# Fitting a helical minibinder to a DUF2507 domain-containing protein

The site on this DUF2507 domain-containing protein from Marinilactibacillus poses a mixed chemical problem. It is largely helical and rich in leucine, isoleucine and aromatic side chains, but it also carries acids and a lysine. A binder has to cover the nonpolar surface while leaving those charges either paired or in water.

Target sequence: MAEELPKNASLDAILLLRDQLLENLLGEEIDDILYWAGKELARQKHAHSVNDLPAMFDLFSFGTLTLENQRKHKLEYRLTGEVVEERLNHHSSASFALETGYLAQQLQVIDQIYTEAIYEVKVRKKEVWITVQSDPKEPLS

Starting minibinder: QKKRSEKEQAIFEVLLVIARAVKRALKPRFKSRGPPAGPGDDTRKILSELEEFEKALERALAQ

In silico complex, binder last:
């Protein structure tokens, strides 16, 4: 007795892939693997400038990306919107490592500075914060 | 004949890229690690399910 097709097919495809299938596949390694996969996605779907990133996040249904704080080598982004809220409503421990790796890789290529990122979920607010750290003293690979 | 919306089309294309990127990221890990894990961690079955999802997306996008 399967309740099969939800009415919002694109959101349900996201939930099925990201929060059910990939969660089951990747288990405890989900953040490491998805971070790497986000960097692969960035290599295939280039942003040409920092200003393109919010539109790309919307296109990929990652959510609404806003830059909240900026320091010389540290950026703090906030990720919000309907997709983020729905994923957290269905799975409070949903992984956002894919988005994090995508952002880190895009900024590394755009800025030509070694860049990594981490994320933190604010479950009550239904938002995600991504901290991007760059280090011009590290060689790019 | 009317297809899915243009937004749904774009989302399915992005999901396909994500599925392929995850599959590529997983292949070296499966070669170097082998411990079976709990009930949700049968790597051969799980990789097969990801490949079935990928194929379903490809079929949908080909229409």
């Amino acid at each position: 007795m399967a309740e099969e097709l939800p009415k919002n097919a694109s959101l349900d495809a996201i939930l099925l892939l990201r929060d059910q299938l990939l969660e089951n596949l990747l288990g405890e390694e989900i953040d490491d693997i998805l971070y790497w996969a986000g960097k692969e996605l960035a290599r295939q779907k280039h942003a040409h400038s920092v200003n393109d990133l919010p539109a790309m996040f919307d296109l990929f249904s990652f959510g609404t990306l806003t830059l909240e704080n900026q320091r010389k080598h540290k950026l703090e982004y906030r990720l919000t919107g309907e997709v983020v809220e729905e994923r957290l409503n269905h799975h409070s421990s949903a992984s956002f490592a894919l988005e994090t790796g995508y952002l880190a890789q895009q900024l590394q290529v755009i800025d030509q500075i070694y860049t990594e990122a981490i994320y933190e979920v604010k479950v009550r607010k239904k938002e995600v914060w991504i901290t991007v750290q760059s280090d011009p003293k590290e060689p790019l690979s | 004949q009317k297809k899915r919306s243009e937004k749904e089309q774009a989302i399915f294309e992005v999901l396909l890229v994500i599925a392929r990127a995850v599959k590529r990221a997983l292949k070296p890990r499966f070669k170097s690690r082998g411990p079976p894990a709990g009930p949700g961690d049968d790597t051969r079955k799980i990789l097969s399910e990801l490949e079935e999802f990928e194929k379903a997306l490809e079929r949908a996008l080909a229409q």

All structures and binding outcomes here come from computation, and none is measured. The binder's first helix makes most of the starting contacts, with a few from its second helix. Each trial edits the working design, meaning the best one so far.

## Trial 1: I11L, A21R, R29E

On the binder's first helix, I11 touches target S10 and I14, A21 meets target A37 and E40, and R29 pairs with target E29 while resting on target I33. With these edits, the working design is predicted to be matched as a binder, so it stays.

The pose shifts, placing the leucine against target S10 and L11 and the arginine against target W36 and A37. Salt bridges to target E29 and E40 disappear, perhaps offset by new contacts with target K45, L59 and F60.

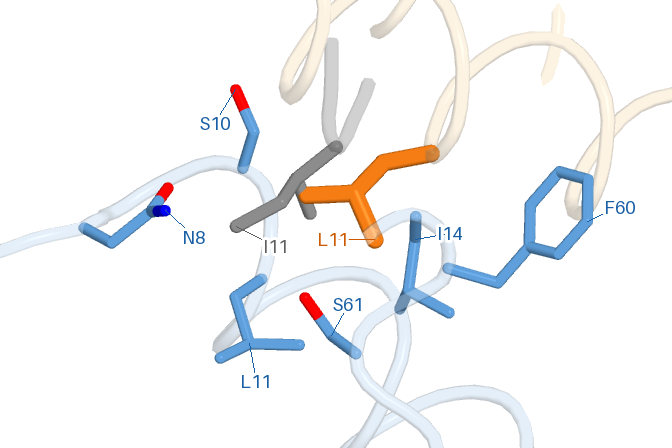
Binder edit I11L near target S10, L11 and I14, with the old side chain gray, the new one orange and target residues blue. In every panel, a dashed line is a polar contact in that particular model; the text follows the consensus of the predictions, so the two can differ.

## Trial 2: V22Q, R29M

Binder V22 sits against target L22 and L26, and binder R29 bridges to target E29. The edited complex is likely looser than the working design's, and the edits are dropped.

No reliable pose emerges. A polar amide among leucines is a plausible cause, although neither edit is tested alone.

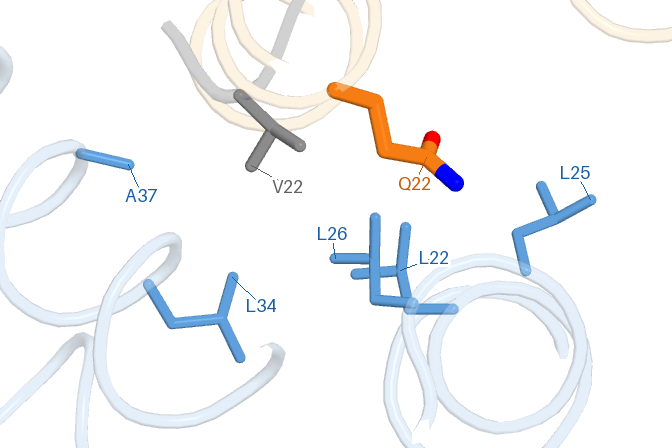
Binder edit V22Q beside target L22, L25 and L26.

## Trial 3: E8I, A21G, R29K

Binder E8 only grazes target A9 and S10, while binder A21 lies against target A37 and E40 and binder R29 pairs with target E29. After these edits, the binder is expected to lose affinity, so the working design stands.

The variant cannot be placed with confidence. Glycine may weaken the helix and remove a packing methyl group, but the other edits could contribute.

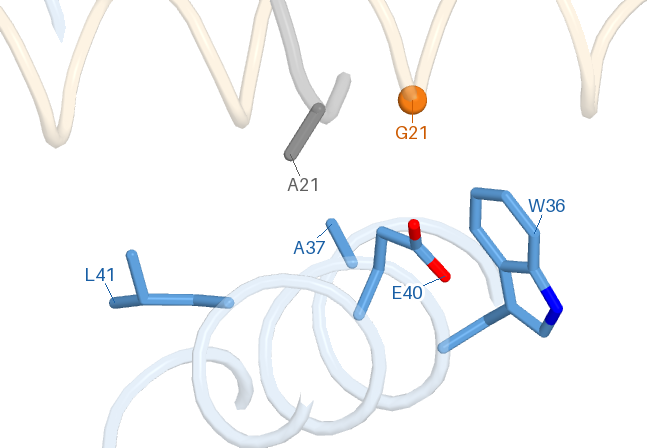
Binder edit A21G with target W36, A37, E40 and L41.

## Trial 4: L15I, R29N

Binder L15, in the first helix, covers target A13, I14 and L17, and binder R29 contacts target E29 and I33. The variant's predicted binding parallels that of the working design, which is kept.

Isoleucine reaches the same three residues, suggesting that either aliphatic shape suits this patch. Asparagine finds no lasting partner, and the shifted binder gains contact with target L59 and F60 while losing it with target W36.

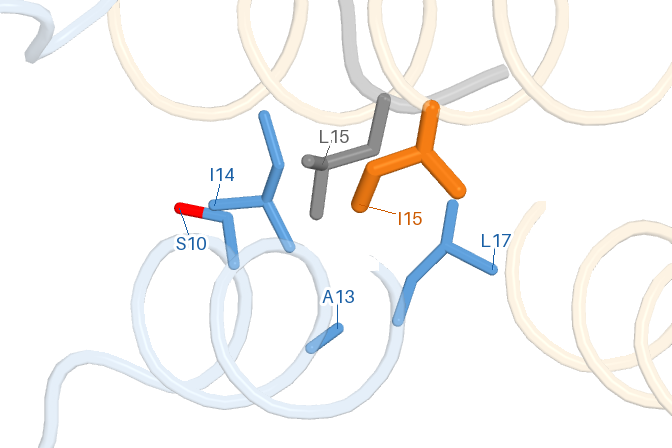
Binder edit L15I with target A13, I14 and L17.

## Trial 5: L15K

Lysine replaces the binder leucine that covers target A13, I14 and L17. The working design is predicted to remain the better binder.

The new contacts are uncertain, but the loss belongs to this one edit. Since isoleucine is tolerated, the likely problem is a charge on a nonpolar patch.

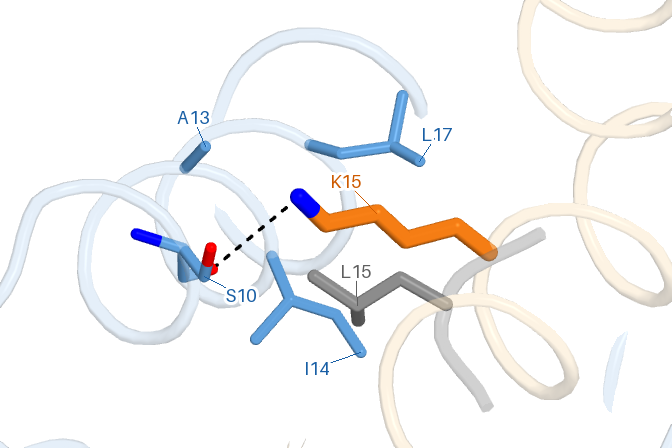
Binder edit L15K beside target S10, A13, I14 and L17.

## Trial 6: L15K, L26M, L50E

L15K returns with edits to binder L26, which contacts target L26 and I33, and second-helix L50, which skims target L17, L22 and L25. The modelled complex is likely looser than the working design's, and nothing carries forward.

There is no dependable pose. L15K could account for the loss by itself, so little is learned about its companions.

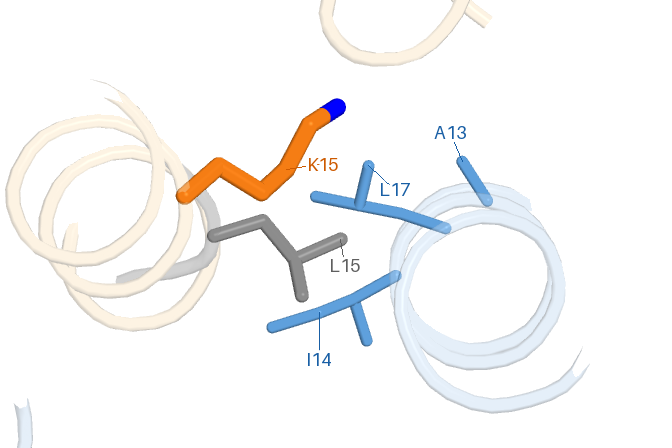
Binder edit L15K with target A13, I14 and L17.

## Trial 7: F53V

F53, on the binder's second helix, spreads across target L16, L17 and L21. After the edit, predicted affinity is level with that of the working design, which stays.

The smaller valine makes no stable contact. The binder shifts, picking up target K45, L59 and F60 while giving up contacts with target A13, W36 and E40. This rearrangement may compensate for the missing ring.

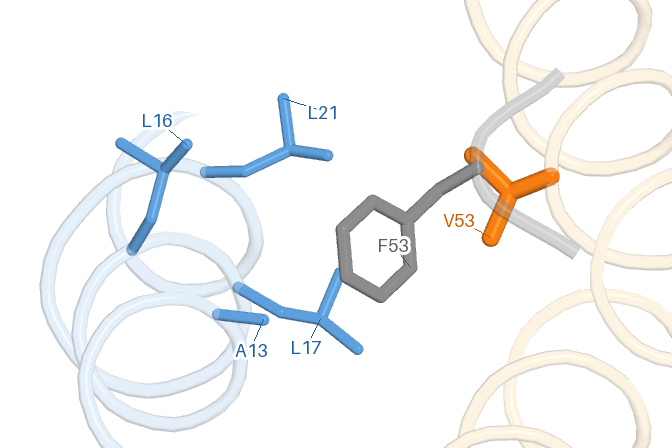
Binder edit F53V near target L16, L17 and L21.

## Trial 8: V22D

Aspartate replaces binder V22, which rests on target L22 and L26. In prediction, the variant underperforms the working design and is set aside.

No trustworthy pose results. Burying a carboxylate among leucines probably strips away its water without supplying a partner, consistent with the loss in the V22Q trial.

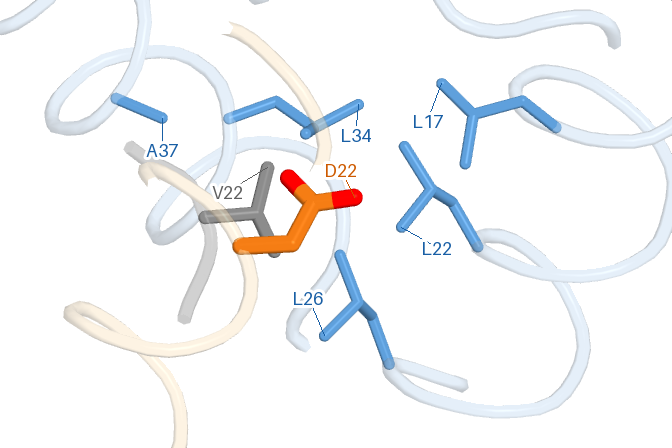
Binder edit V22D, laid onto the earlier design's pose, near target L22 and L26.

## Trial 9: I11Q, V14F, E49V

Binder I11 touches target S10 and I14, binder V14 meets target F60, and binder E49, on the second helix, brushes target L21. The working design is expected to bind better than this variant and is retained.

The variant's placement is unresolved. Phenylalanine may crowd target F60, or glutamine may weaken nonpolar packing, but the effects cannot be separated.

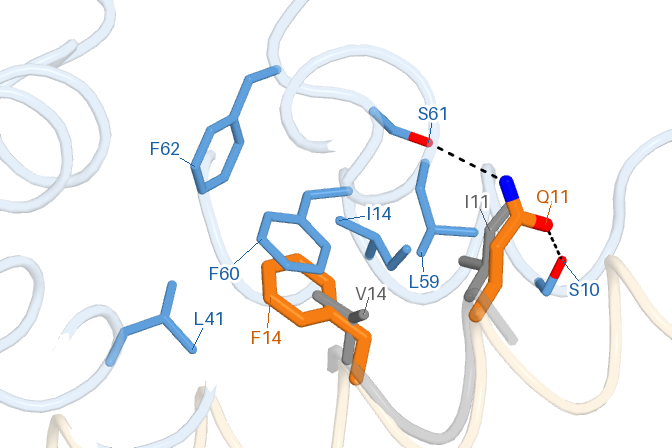
Binder edits I11Q and V14F with target S10, I14, L41 and F60.

## Trial 10: E8K, L15K, A21I

Binder E8 lies at the margin near target A9 and S10, binder L15 covers the patch around target I14, and binder A21 meets target A37 and E40. The complex is predicted to be looser than the working design's, so the edits are discarded.

Again no pose is reliable. L15K is a sufficient explanation, leaving the other two edits unjudged.

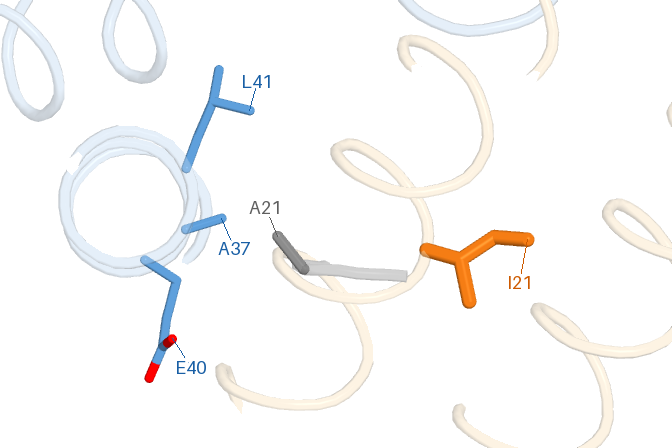
Binder edit A21I, laid onto the earlier design's pose, beside target A37, E40 and L41.

## Trial 11: R29N, D41S

Binder R29 contacts target E29 and I33, whereas D41, in the binder's loop, has no regular partner. After these edits, computed affinity is on a par with the working design's, and neither is adopted.

Neither new residue holds a target contact. The lost salt bridge appears to be worth little, perhaps because water competes for both charges.

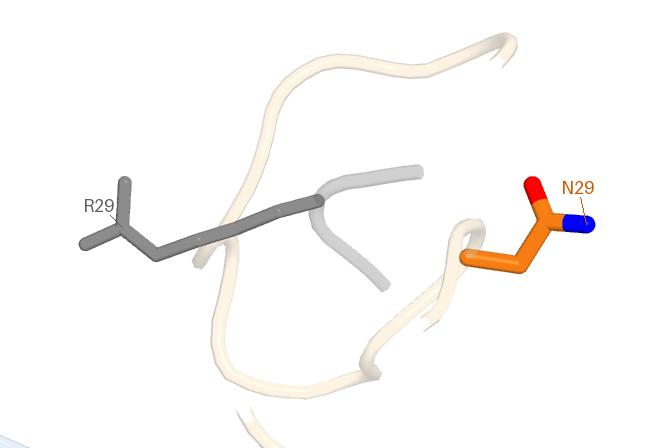
Binder edit R29N, with the old binder laid onto the new pose and no target residue close enough to draw.

## Trial 12: F12L, A25G, I46V

Binder F12 lightly touches target A9, S10 and A13, binder A25 rests on target W36, and second-helix I46 meets target L25. The variant's predicted binding parallels that of the working design, which stays.

This tie is doubtful because the variant has no dependable pose. The contacts cannot explain why three smaller residues would be tolerated.

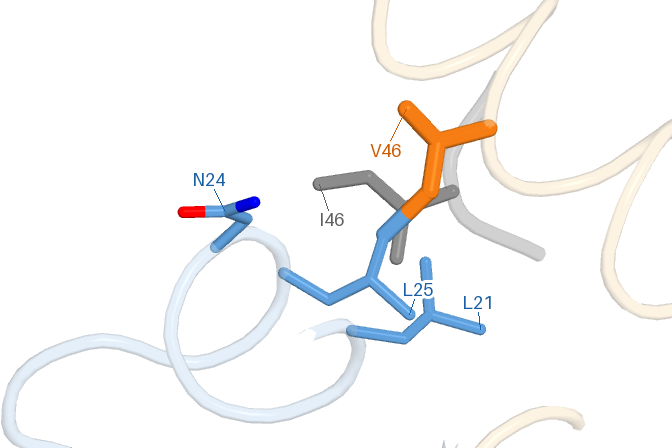
Binder edit I46V near target L21, N24 and L25.

## Trial 13: R24L, F53V

Binder R24 forms a salt bridge with target E40, and binder F53 covers target L16, L17 and L21. With both edits, the working design is predicted to be matched, and it remains in place.

In a shifted pose, the leucine lies on target W36 and the valine just reaches target L21. New contacts with target Q44, K45 and F60 may help balance the losses.

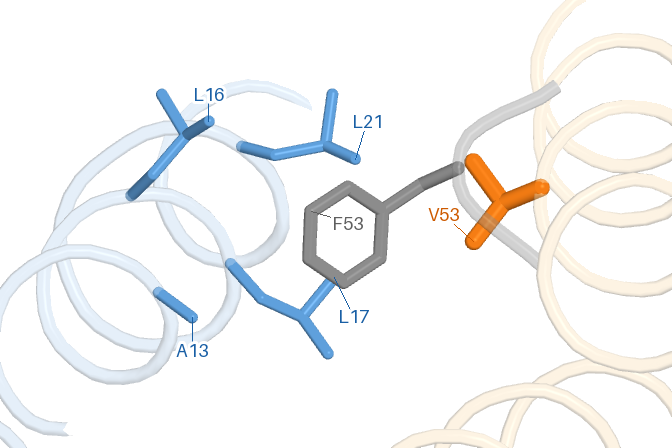
Binder edit F53V with target A13, L16, L17 and L21.

## Trial 14: F30L, A62R

Neither F30, on the binder's first helix, nor A62, on its second, has a steady target contact. The edited complex is predicted to be far tighter, and this variant becomes the working design.

The new residues make no steady contact either. The pose shifts, bringing binder E6 onto target L59 and binder K7 onto target D58 and L59. Binder L15 loses target A13 and L17, and binder R24 loses its salt bridge. An indirect effect on how the helices sit is possible, but the contacts do not explain so large a gain, and neither edit can be credited alone.

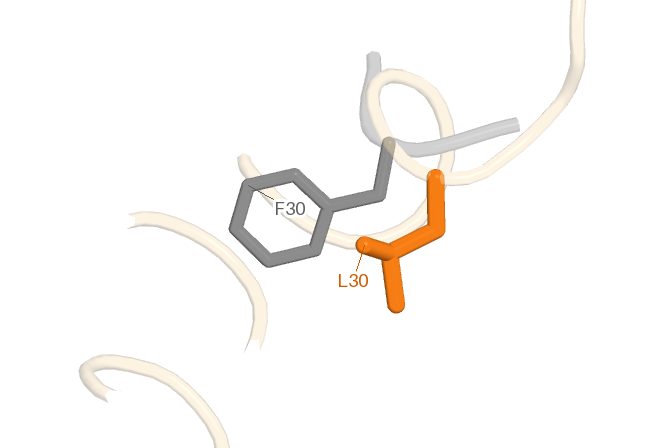
Binder edit F30L, with the old binder laid onto the new pose and no target residue near enough to draw.

## Trial 15: V17I

Binder V17, midway along the first helix, now touches target A37, E40 and L41. After the edit, the binder shows a predicted gain in affinity, so V17I joins the working design.

Isoleucine keeps target L41 and reaches target Q44 and K45, and its extra carbon probably improves packing along their side chains. As the pose adjusts, binder K7 hydrogen-bonds to the backbone of target D58, and binder I11 gains target F60 while binder A10 loses it.

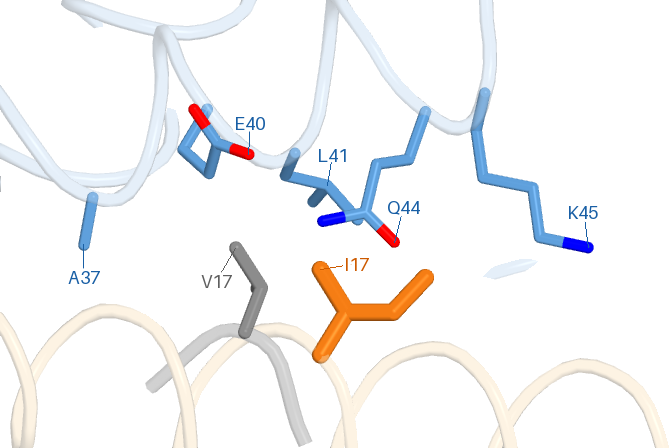
Binder edit V17I among target E40, L41, Q44 and K45.

## Trial 16: I11V, E13D, I18T

Binder I11 contacts target S10, I14, F60 and S61, binder E13 pairs with target K45, and binder I18 touches target L17 and L98. The variant is computed to outperform the working design, and all three edits carry forward.

Valine retains every partner except target S61, aspartate keeps the salt bridge, and threonine keeps target L98. Binder V22 and L26 both gain contact with target L26. Smaller side chains may let the helix settle closer, though no single edit is isolated.

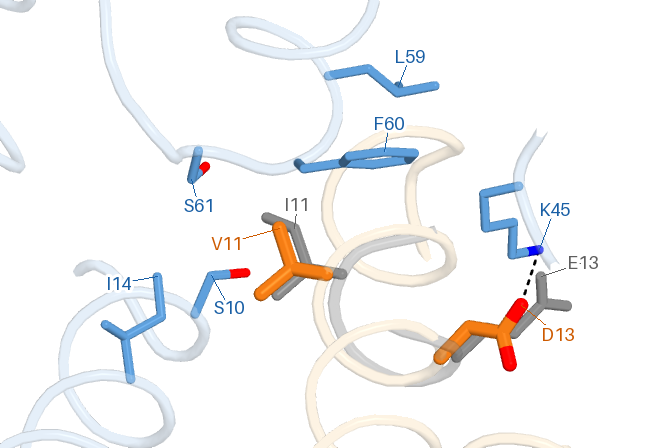
Binder edits I11V and E13D with target S10, I14, K45 and F60.

## Trial 17: K7H, A25I

Binder K7 holds target D58 through a salt bridge and a backbone hydrogen bond, and also touches target L59. Binder A25 rests on target W36. With these edits, the working design is expected to be equalled, so it is kept.

Histidine retains target L59 and trades target D58 for a hydrogen bond to target S61. Isoleucine spreads over target I33, W36 and A37. The edits may each be neutral, or may cancel.

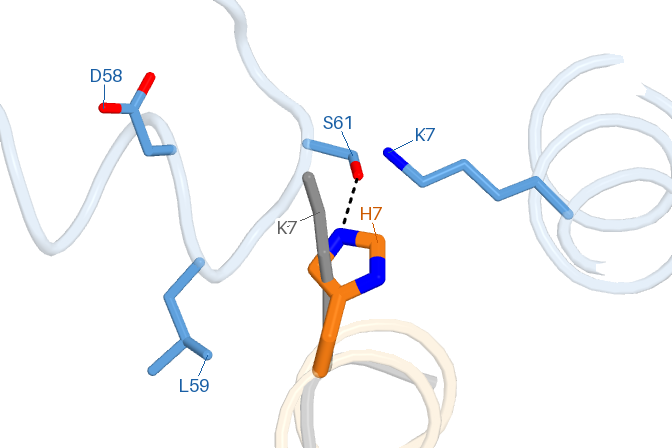
Binder edit K7H near target D58, L59 and S61.

## Trial 18: K7R, E8Q, T18P

Binder K7 engages target D58 and L59, binder E8 grazes target A9 and S10, and binder T18 touches target L98. The modelled complex is likely far looser than the working design's, and the edits are rejected.

No credible pose is found. Proline is the main suspect, since it lacks a backbone amide hydrogen and could kink the principal binding helix, but it is not tested alone.

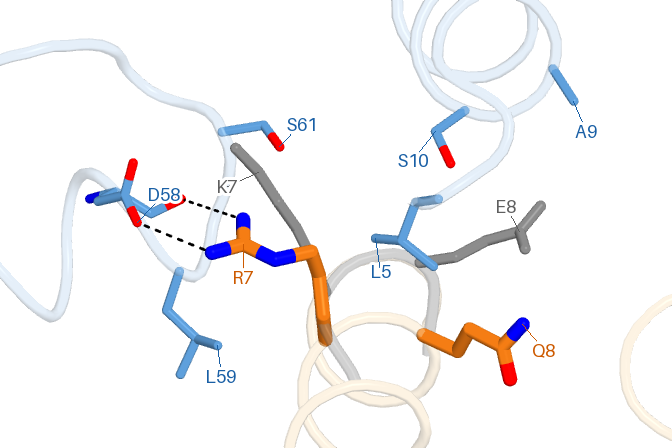
Binder edits K7R and E8Q with target A9, S10, D58 and L59.

## Trial 19: K7H, A19V

Binder K7 contacts target D58 and L59, while binder A19 scarcely reaches target L17. After these edits, predicted affinity is about that of the working design, which stays.

Histidine hydrogen-bonds to target S61 and the backbone of target L59, and valine settles against target L17. The histidine's bonds may substitute for those lost with target D58, and the added packing brings no evident net benefit.

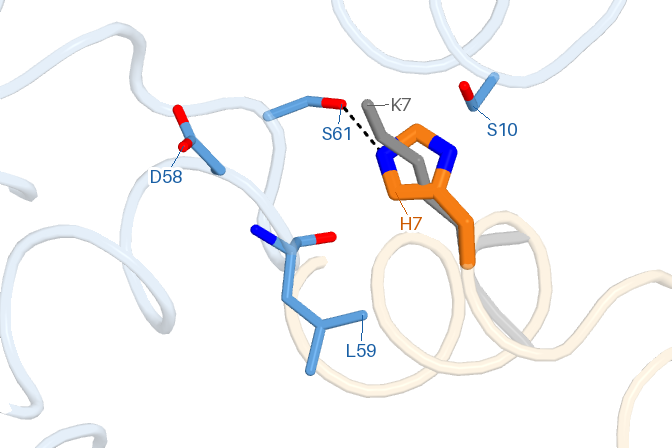
Binder edit K7H beside target S10, D58, L59 and S61.

## The resulting design

The best design is that of trial 16, carrying I11V, E13D, V17I, I18T, F30L and A62R. It is predicted to bind far better than the starting minibinder, and its interface is modelled with confidence.

Final sequence: QKKRSEKEQAVFDVLLITARAVKRALKPRLKSRGPPAGPGDDTRKILSELEEFEKALERALRQ

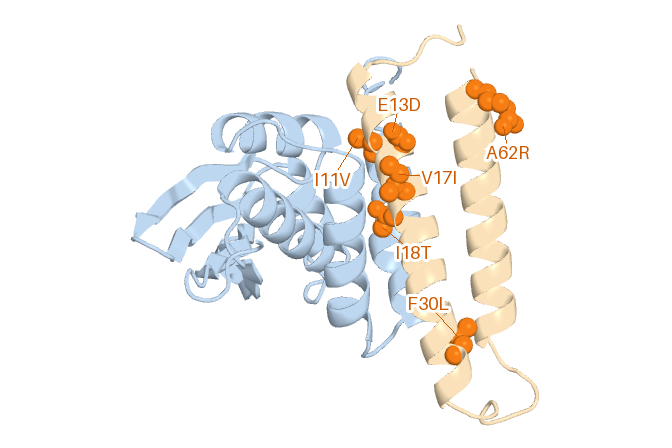
The whole final complex, with the target pale blue, the binder pale orange and side chains that differ from the start as orange spheres.

## What this target wants from a binder

The predictions favor a continuous helix with a mostly nonpolar face. Binder position 15 suits leucine or isoleucine against target A13, I14 and L17, and position 22 suits valine against target L22, L26 and I33. Isoleucine at binder position 17, reaching target L41, Q44 and K45, is the only gain traced to one edit. Modest side chains fill out this face at binder V11, V14, T18 and A21. Binder L26 and second-helix I46, L47, L50 and F53 cover target leucines, although the F53 ring appears replaceable.

Around this core, the favored design pairs binder K7 with target D58 and binder D13 with target K45. Histidine seems acceptable at position 7, and the salt bridges from binder R24 and R29 look dispensable in the starting design. Binder L30 and R62 are worth keeping together despite their lack of steady target contacts.

The predictions argue most directly against lysine at binder position 15 and aspartate at 22, and by inference against charge on these nonpolar patches. On the weaker evidence of combined edits, they also discourage proline at 18, glycine at 21, glutamine at 22, and glutamine at 11 together with phenylalanine at 14.